# Side-chain requirements of a nanobody against a STAS domain

A site that mixes strand, loop and helix asks a binder to satisfy backbone hydrogen bonds, cover nonpolar side chains and accommodate nearby charges all at once. The target here, a STAS domain-containing protein from Bacillaceae, poses this problem. All structures and binding outcomes below are computed predictions, not measurements.

Target sequence: MIYSFGEKEKERLILNPTIKINQFDGNQLFVIEGKLSYGRTQSIKEVLIEAIDHESPAYVFDLTELKAIDSTGMGLFVTFLKYIENEKQVHLIIQKGFIKELFHIAKLDQLFIISENIEDCKGESG

Starting nanobody: QVQLVESGGGLVQAGDSLRLSCAASGRTSIIKAMGWFRQAPGKERERVASIDISSGSTDYADSVKGRFTISRDNAKRTLYLQMNTLKPEDTAVYYCAALVAPNVEYWGQGTQVTVSS

Computed backbone of the complex, before any changes:
Amino acid sequence: MIYSFGEKEKERLILNPTIKINQFDGNQLFVIEGKLSYGRTQSIKEVLIEAIDHESPAYVFDLTELKAIDSTGMGLFVTFLKYIENEKQVHLIIQKGFIKELFHIAKLDQLFIISENIEDCKGESG
Amino acid sequence: QVQLVESGGGLVQAGDSLRLSCAASGRTSIIKAMGWFRQAPGKERERVASIDISSGSTDYADSVKGRFTISRDNAKRTLYLQMNTLKPEDTAVYYCAALVAPNVEYWGQGTQVTVSS
Repeated sequence: MIYSFGEKEKERLILNPTIKINQFDGNQLFVIEGKLSYGRTQSIKEVLIEAIDHESPAYVFDLTELKAIDSTGMGLFVTFLKYIENEKQVHLIIQKGFIKELFHIAKLDQLFIISENIEDCKGESG
Repeated sequence: QVQLVESGGGLVQAGDSLRLSCAASGRTSIIKAMGWFRQAPGKERERVASIDISSGSTDYADSVKGRFTISRDNAKRTLYLQMNTLKPEDTAVYYCAALVAPNVEYWGQGTQVTVSS
């Protein structure tokens, strides 16, 4: 199979969410695009768990490009907590809007540090 | 886990050349394809060039064909972008990316390229 970024990006956004893995301010960063809902969440669970950098002091999920999410998708982040050390913080970057309200309705702001801009995560460790 | 670090960006004059480097470390054996992307202020990120690791097949955006060349070394740990005949419209932050599965990508922090007229 020949791997190509162009064609695969379009197909991935339709069928499976895209996971982009980077670093931000010394923390592992996951950028998730597309739809994180029933039937699509399972495909990325194992990828996220295997990608964990256990040397990372904290973790950041950038969800600002996420198009849709349901309770199954939100549950993925709770599952992620089971695979990291308890003292490590997980930040979720979510724009104002419907998706952010879903996280608050689900009380996930009690488990995660939710911010509207990734720059709000800067200096928390410093 | 894979880490990518770009270097080689800078300020140059139109017509100049630059070579960007992307050092890959960690579990680089899982990389299936690599590429260069760029993002100018106020624009969407666009693919510049890519290479399939197994086949060596390359692909280029029309705007850079004939001017840019993607390559990597024998150890498969460094990706290069040779940029010749640079134009002001090539000004952007250039990012290295590695595809490890159809929907899983690792990204670098980017390196700024500024081409003045």

Numbering is sequential along each chain, without an antibody scheme, and residues belong to the binder unless marked as the target's. Initially, CDR3 and the adjoining framework pair with the backbone of target I19 and I21, while several side chains gather around target Y3 and F5.

## 1. A33->D, S55->A, Y106->R

A33 in CDR1 contacts target Y3, S55 in CDR2 grazes target I2, and Y106 in CDR3 rests on target I21. The modelled interaction gets weaker, so the starting design remains the running best. No reliable pose emerges. New charges at nonpolar contacts may be responsible, but the changes cannot be separated.

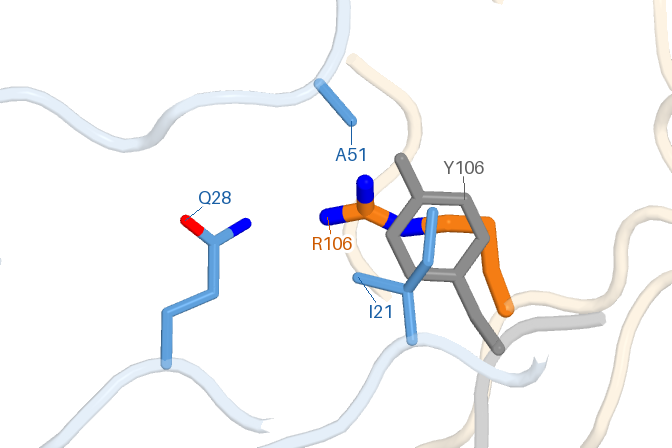
Y106->R near target I21 and A51, with the old side chain gray, the new one orange and target residues blue. Throughout, dashed lines are the polar contacts of just the one model drawn; the description keeps to bonds found in a majority of the models.

## 2. A98->V, E105->Q, Y106->E

Within CDR3, A98 brushes target F5 and Y106 covers target I21, while E105 touches target F5 and K20 and pairs with the strand. The mutant's modelled interaction is much weaker, and its placement is uncertain. Glutamate is plausibly a poor substitute for a ring against isoleucine.

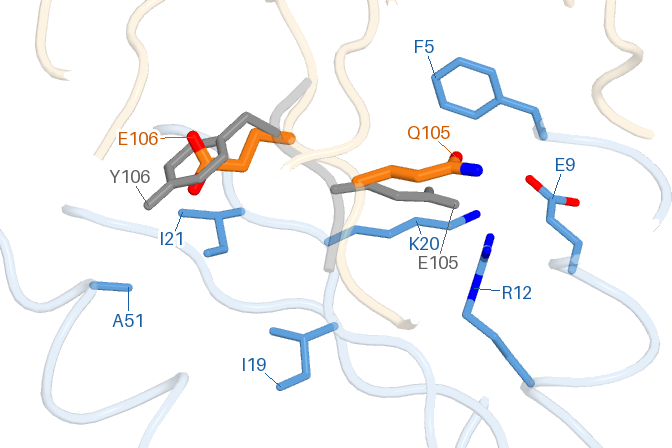
E105->Q and Y106->E, overlaid on the earlier pose, near target F5, K20 and I21.

## 3. D52->E, Y106->D

D52 in CDR2 contacts target I2 and hydrogen-bonds to the backbone of target Y3; Y106 lies on target I21. Changing both greatly weakens the modelled interaction and leaves no dependable pose. The longer acid may misplace the hydrogen bond, and aspartate offers little nonpolar surface.

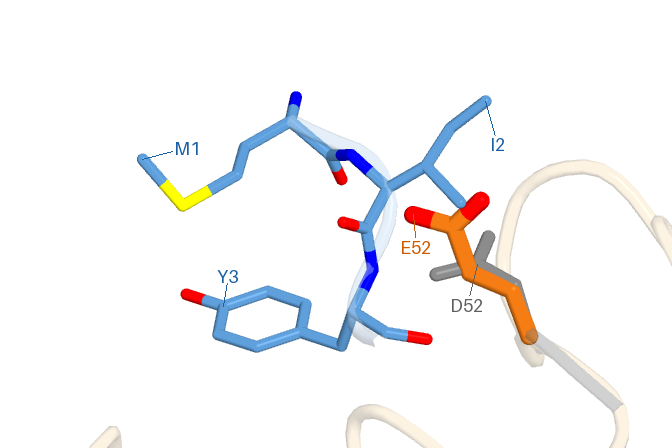
D52->E, overlaid on the earlier pose, near target M1, I2 and Y3.

## 4. S50->F, D59->Y, E105->Y

In CDR2, S50 touches target F5 and D59 has no steady partner; E105 lies against target F5 and K20. The modelled interaction gets stronger, and all three changes enter the running best.

The binder shifts. Y105 keeps the backbone pairing and meets target T18, Y59 grazes target F5, and F50 makes no lasting contact. Framework R45 gains a salt bridge to target E33, A101 reaches target V47, and R47 replaces F37 and A97 on target F5, while D52 loses its hydrogen bond. The benefit may come from this overall reseating.

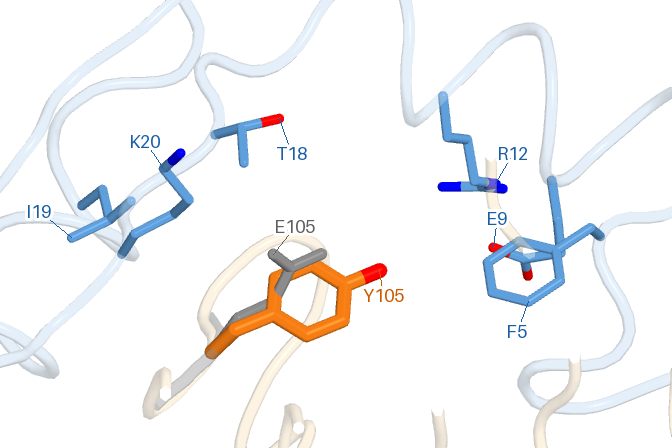
E105->Y near target F5, T18, I19 and K20.

## 5. V104->M

V104 in CDR3 sits between target I19 on the strand and target V47 on a helix. With this single change, the modelled interaction becomes much weaker. Methionine keeps both contacts and adds target I21 and L48, so the contacts alone do not explain the loss. A compact, β-branched residue may fit better and favor the extended backbone.

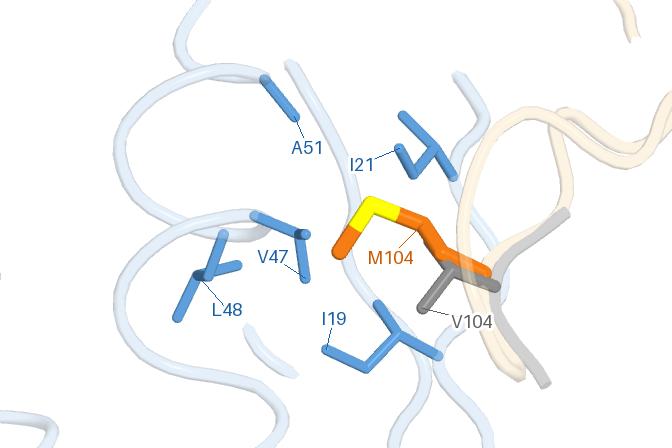
V104->M among target I19, I21, V47 and L48.

## 6. K32->E, N103->L, V104->F

K32 in CDR1 now has no steady contact. N103 hydrogen-bonds to the backbone of target L13, N16 and I19, and V104 touches target I19 and V47. The result is a far weaker modelled interaction, with no trustworthy pose. Leucine cannot form side-chain hydrogen bonds, and phenylalanine may crowd valine's space.

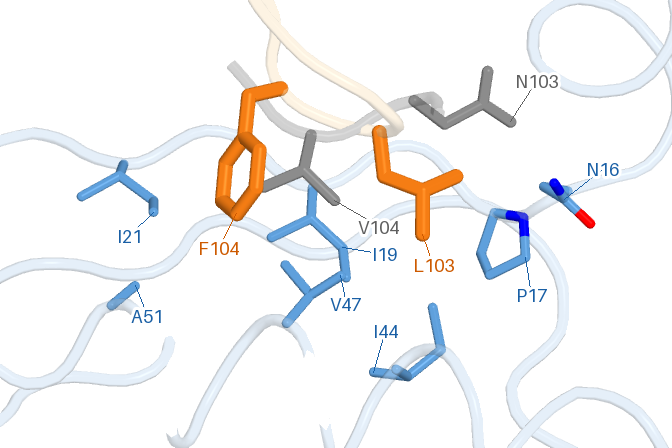
N103->L and V104->F near target N16, I19 and V47.

## 7. N103->S

Besides pairing with target I19, N103 leans on target L13 and bonds to the backbone there and at target N16. Serine strengthens the modelled interaction and is carried forward.

In a shifted pose, S103 keeps the bonds to target N16 and I19, leaves target L13, and gains packing and a backbone hydrogen bond with target T18. Y105 gives up target T18, and R47 leaves target F5. A smaller polar residue probably lets the backbones approach more closely.

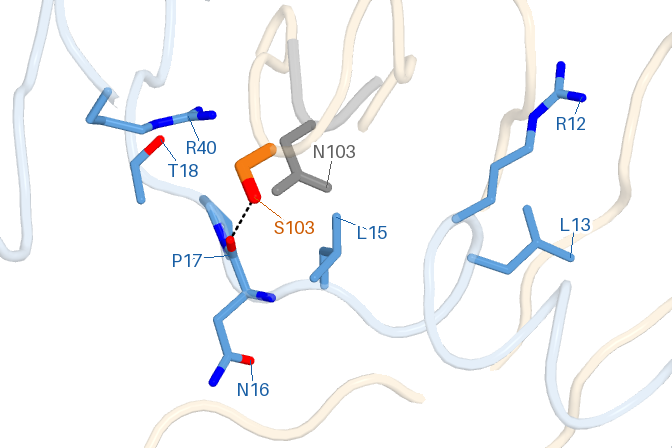
N103->S near target L13, N16, P17 and T18.

## 8. V104->A, Y105->E

V104 spans target I19 and V47, while Y105 now rests on target P17 and bonds to the backbone of target L15. The modelled interaction weakens sharply. A104 reaches only target V47, and E105, still paired with the strand, turns to target F5 and G6. The binder moves, losing its salt bridge to target E33. Reduced nonpolar cover at either position could contribute.

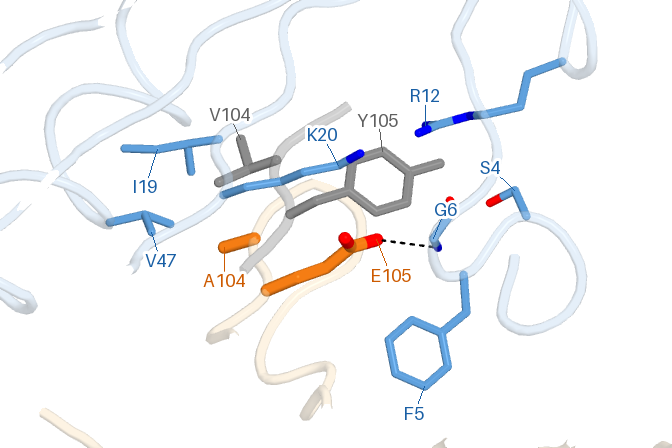
V104->A and Y105->E near target F5, G6, I19 and V47.

## 9. S57->R, V104->A, Y106->T

S57 in CDR2 lacks a steady partner, whereas V104 and Y106 together cover target I19, I21 and V47. This mutant has a much weaker modelled interaction and cannot be placed reliably. Shrinking both CDR3 residues may uncover that nonpolar patch, though the arginine could also matter.

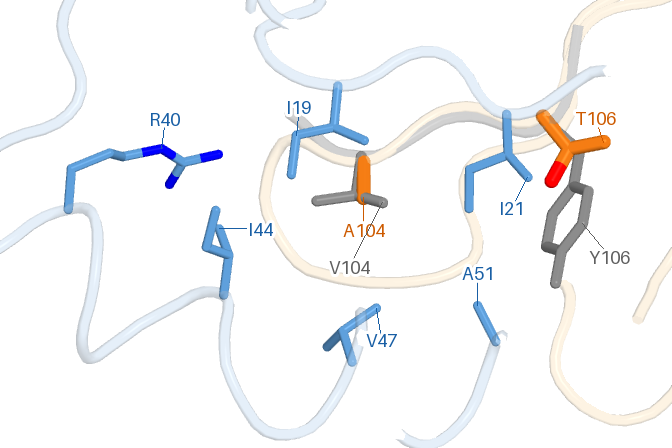
V104->A and Y106->T, overlaid on the earlier pose, near target I19, I21 and V47.

## 10. Y59->L, P102->L

Y59 now contacts target I14, and P102 in CDR3 bonds through its backbone to target R40. Together the changes make the modelled interaction stronger, and both join the running best.

L102 keeps the same bond, while L59 settles against target E7, K10, E11 and I14. R47 engages target E11, and F50 meets target I14. Leucine plausibly suits the aliphatic stems of the charged helical residues, although neither change is tested alone.

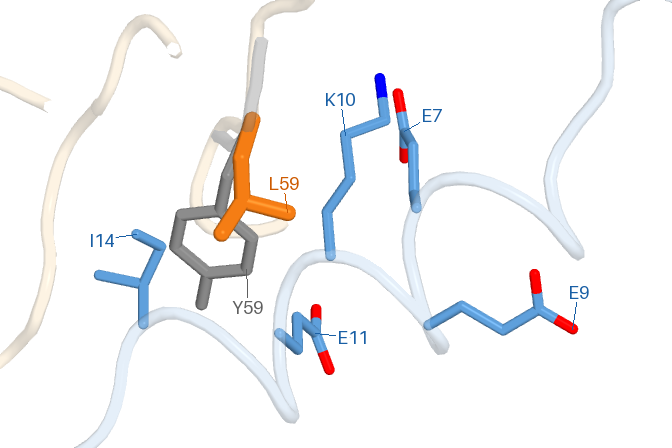
Y59->L near target E7, K10, E11 and I14.

## 11. L59->R, L102->M, V104->Y

L59 lies along that helix, L102 bonds to target R40, and V104 contacts target I19 and V47. Here the modelled interaction is far weaker, and the pose is unresolved. Excess bulk at 104 would agree with mutant 5, but arginine near target K10 may also be unfavorable.

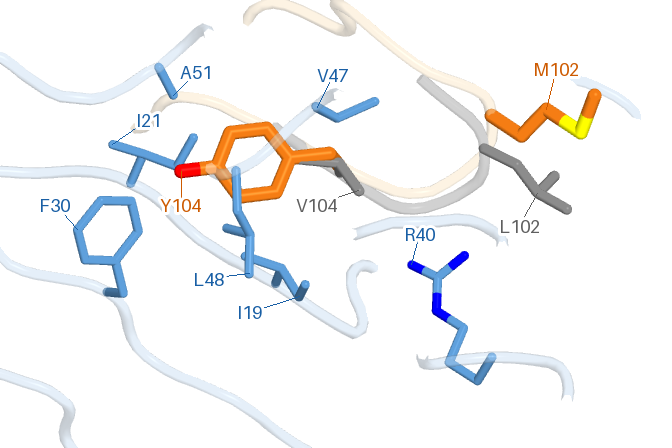
L102->M and V104->Y, overlaid on the earlier pose, near target I19, R40 and V47.

## 12. S103->R, Y106->E

S103 fits against target N16 through I19, and Y106 covers target I21. A much weaker modelled interaction follows, without a credible pose. Arginine may be too large for the close backbone approach, and glutamate again removes the ring at 106.

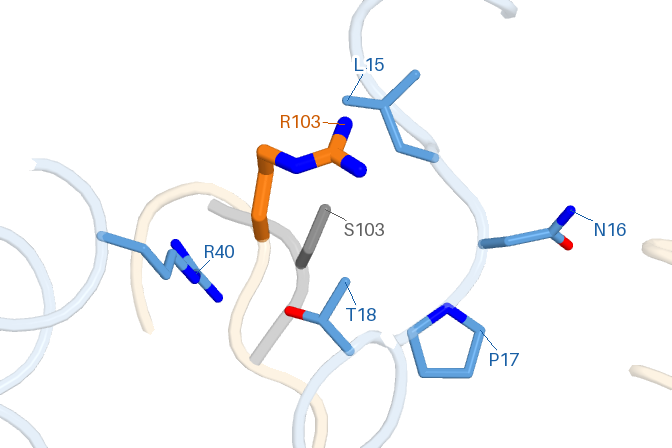
S103->R, overlaid on the earlier pose, near target N16, T18 and R40.

## 13. L59->I

L59 touches target E7, K10, E11 and I14. Its isomer gives a weaker modelled interaction. I59 contacts target L13 instead, T58 loses its backbone bond to target K10, and framework K65 loses its salt bridge to target E7. Since the two side chains are similarly hydrophobic, branching position probably determines the fit.

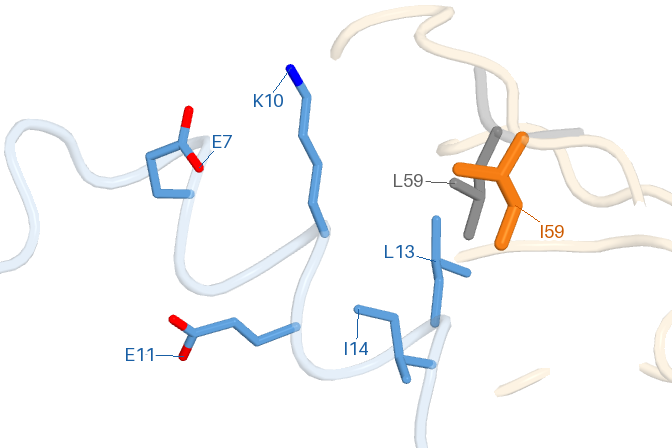
L59->I near target E7, K10, L13 and I14.

## 14. S57->F

In the running best, S57 lies against target K10. Phenylalanine makes the modelled interaction much weaker. The ring finds no stable partner, R47 loses target E11, and F50 loses target I14. Bulk here seems to disturb the seating of neighboring residues.

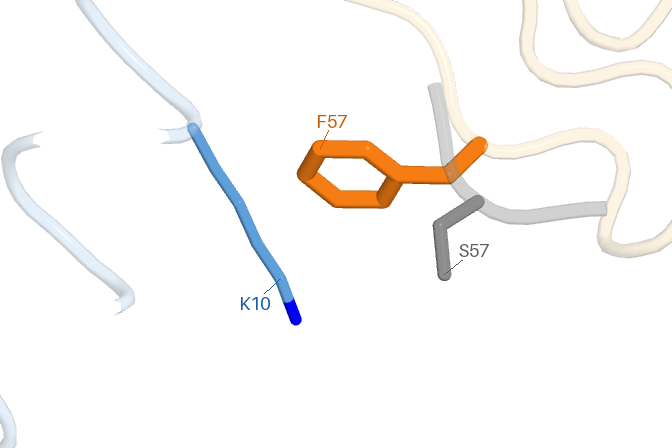
S57->F beside target K10.

## 15. S103->N, Y105->E

Both changes restore starting residues. S103 contacts target N16 through I19, and Y105 engages target L15 and P17 alongside the strand. The modelled interaction gets far weaker, and no pose is well defined. This agrees with mutants 7 and 8, suggesting that serine and tyrosine suit this target loop better.

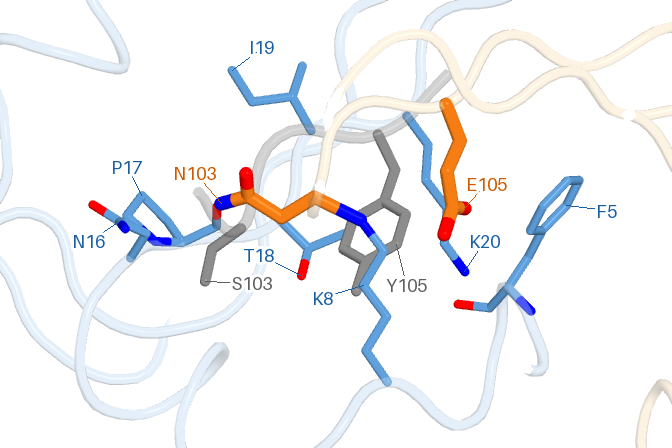
S103->N and Y105->E near target N16, P17, T18 and I19.

## What the predictions favor

Mutant 10 is the overall best, carrying S50->F, D59->L, P102->L, N103->S and E105->Y. Its modelled interaction is far stronger than the starting design's, and its interface is predicted with confidence.

Final sequence: QVQLVESGGGLVQAGDSLRLSCAASGRTSIIKAMGWFRQAPGKERERVAFIDISSGSTLYADSVKGRFTISRDNAKRTLYLQMNTLKPEDTAVYYCAALVALSVYYWGQGTQVTVSS

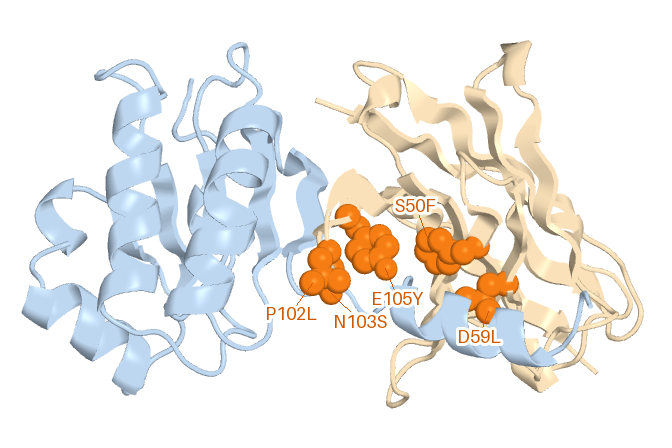
The final complex, with the target pale blue, the binder pale orange and side chains that differ from the start as orange spheres.

The predictions favor a binder whose residues 103 to 108 hydrogen-bond along target T18 to N22. Within this segment they prefer small, polar serine at 103 and compact valine at 104, against target I19 and V47. Tyrosines at 105 and 106, covering target P17 and I21, also appear favored, although these positions change only in combination with others.

A second patch, from target E7 to I14, is best served by leucine at 59 and a small residue at 57, supported by F50. Framework R45, R47 and K65 supply salt bridges to target E33, E11 and E7, respectively. The predictions argue against enlarging or shrinking V104, adding bulk at 57 or 103, placing isoleucine at 59, and exchanging either CDR3 tyrosine for a charged residue.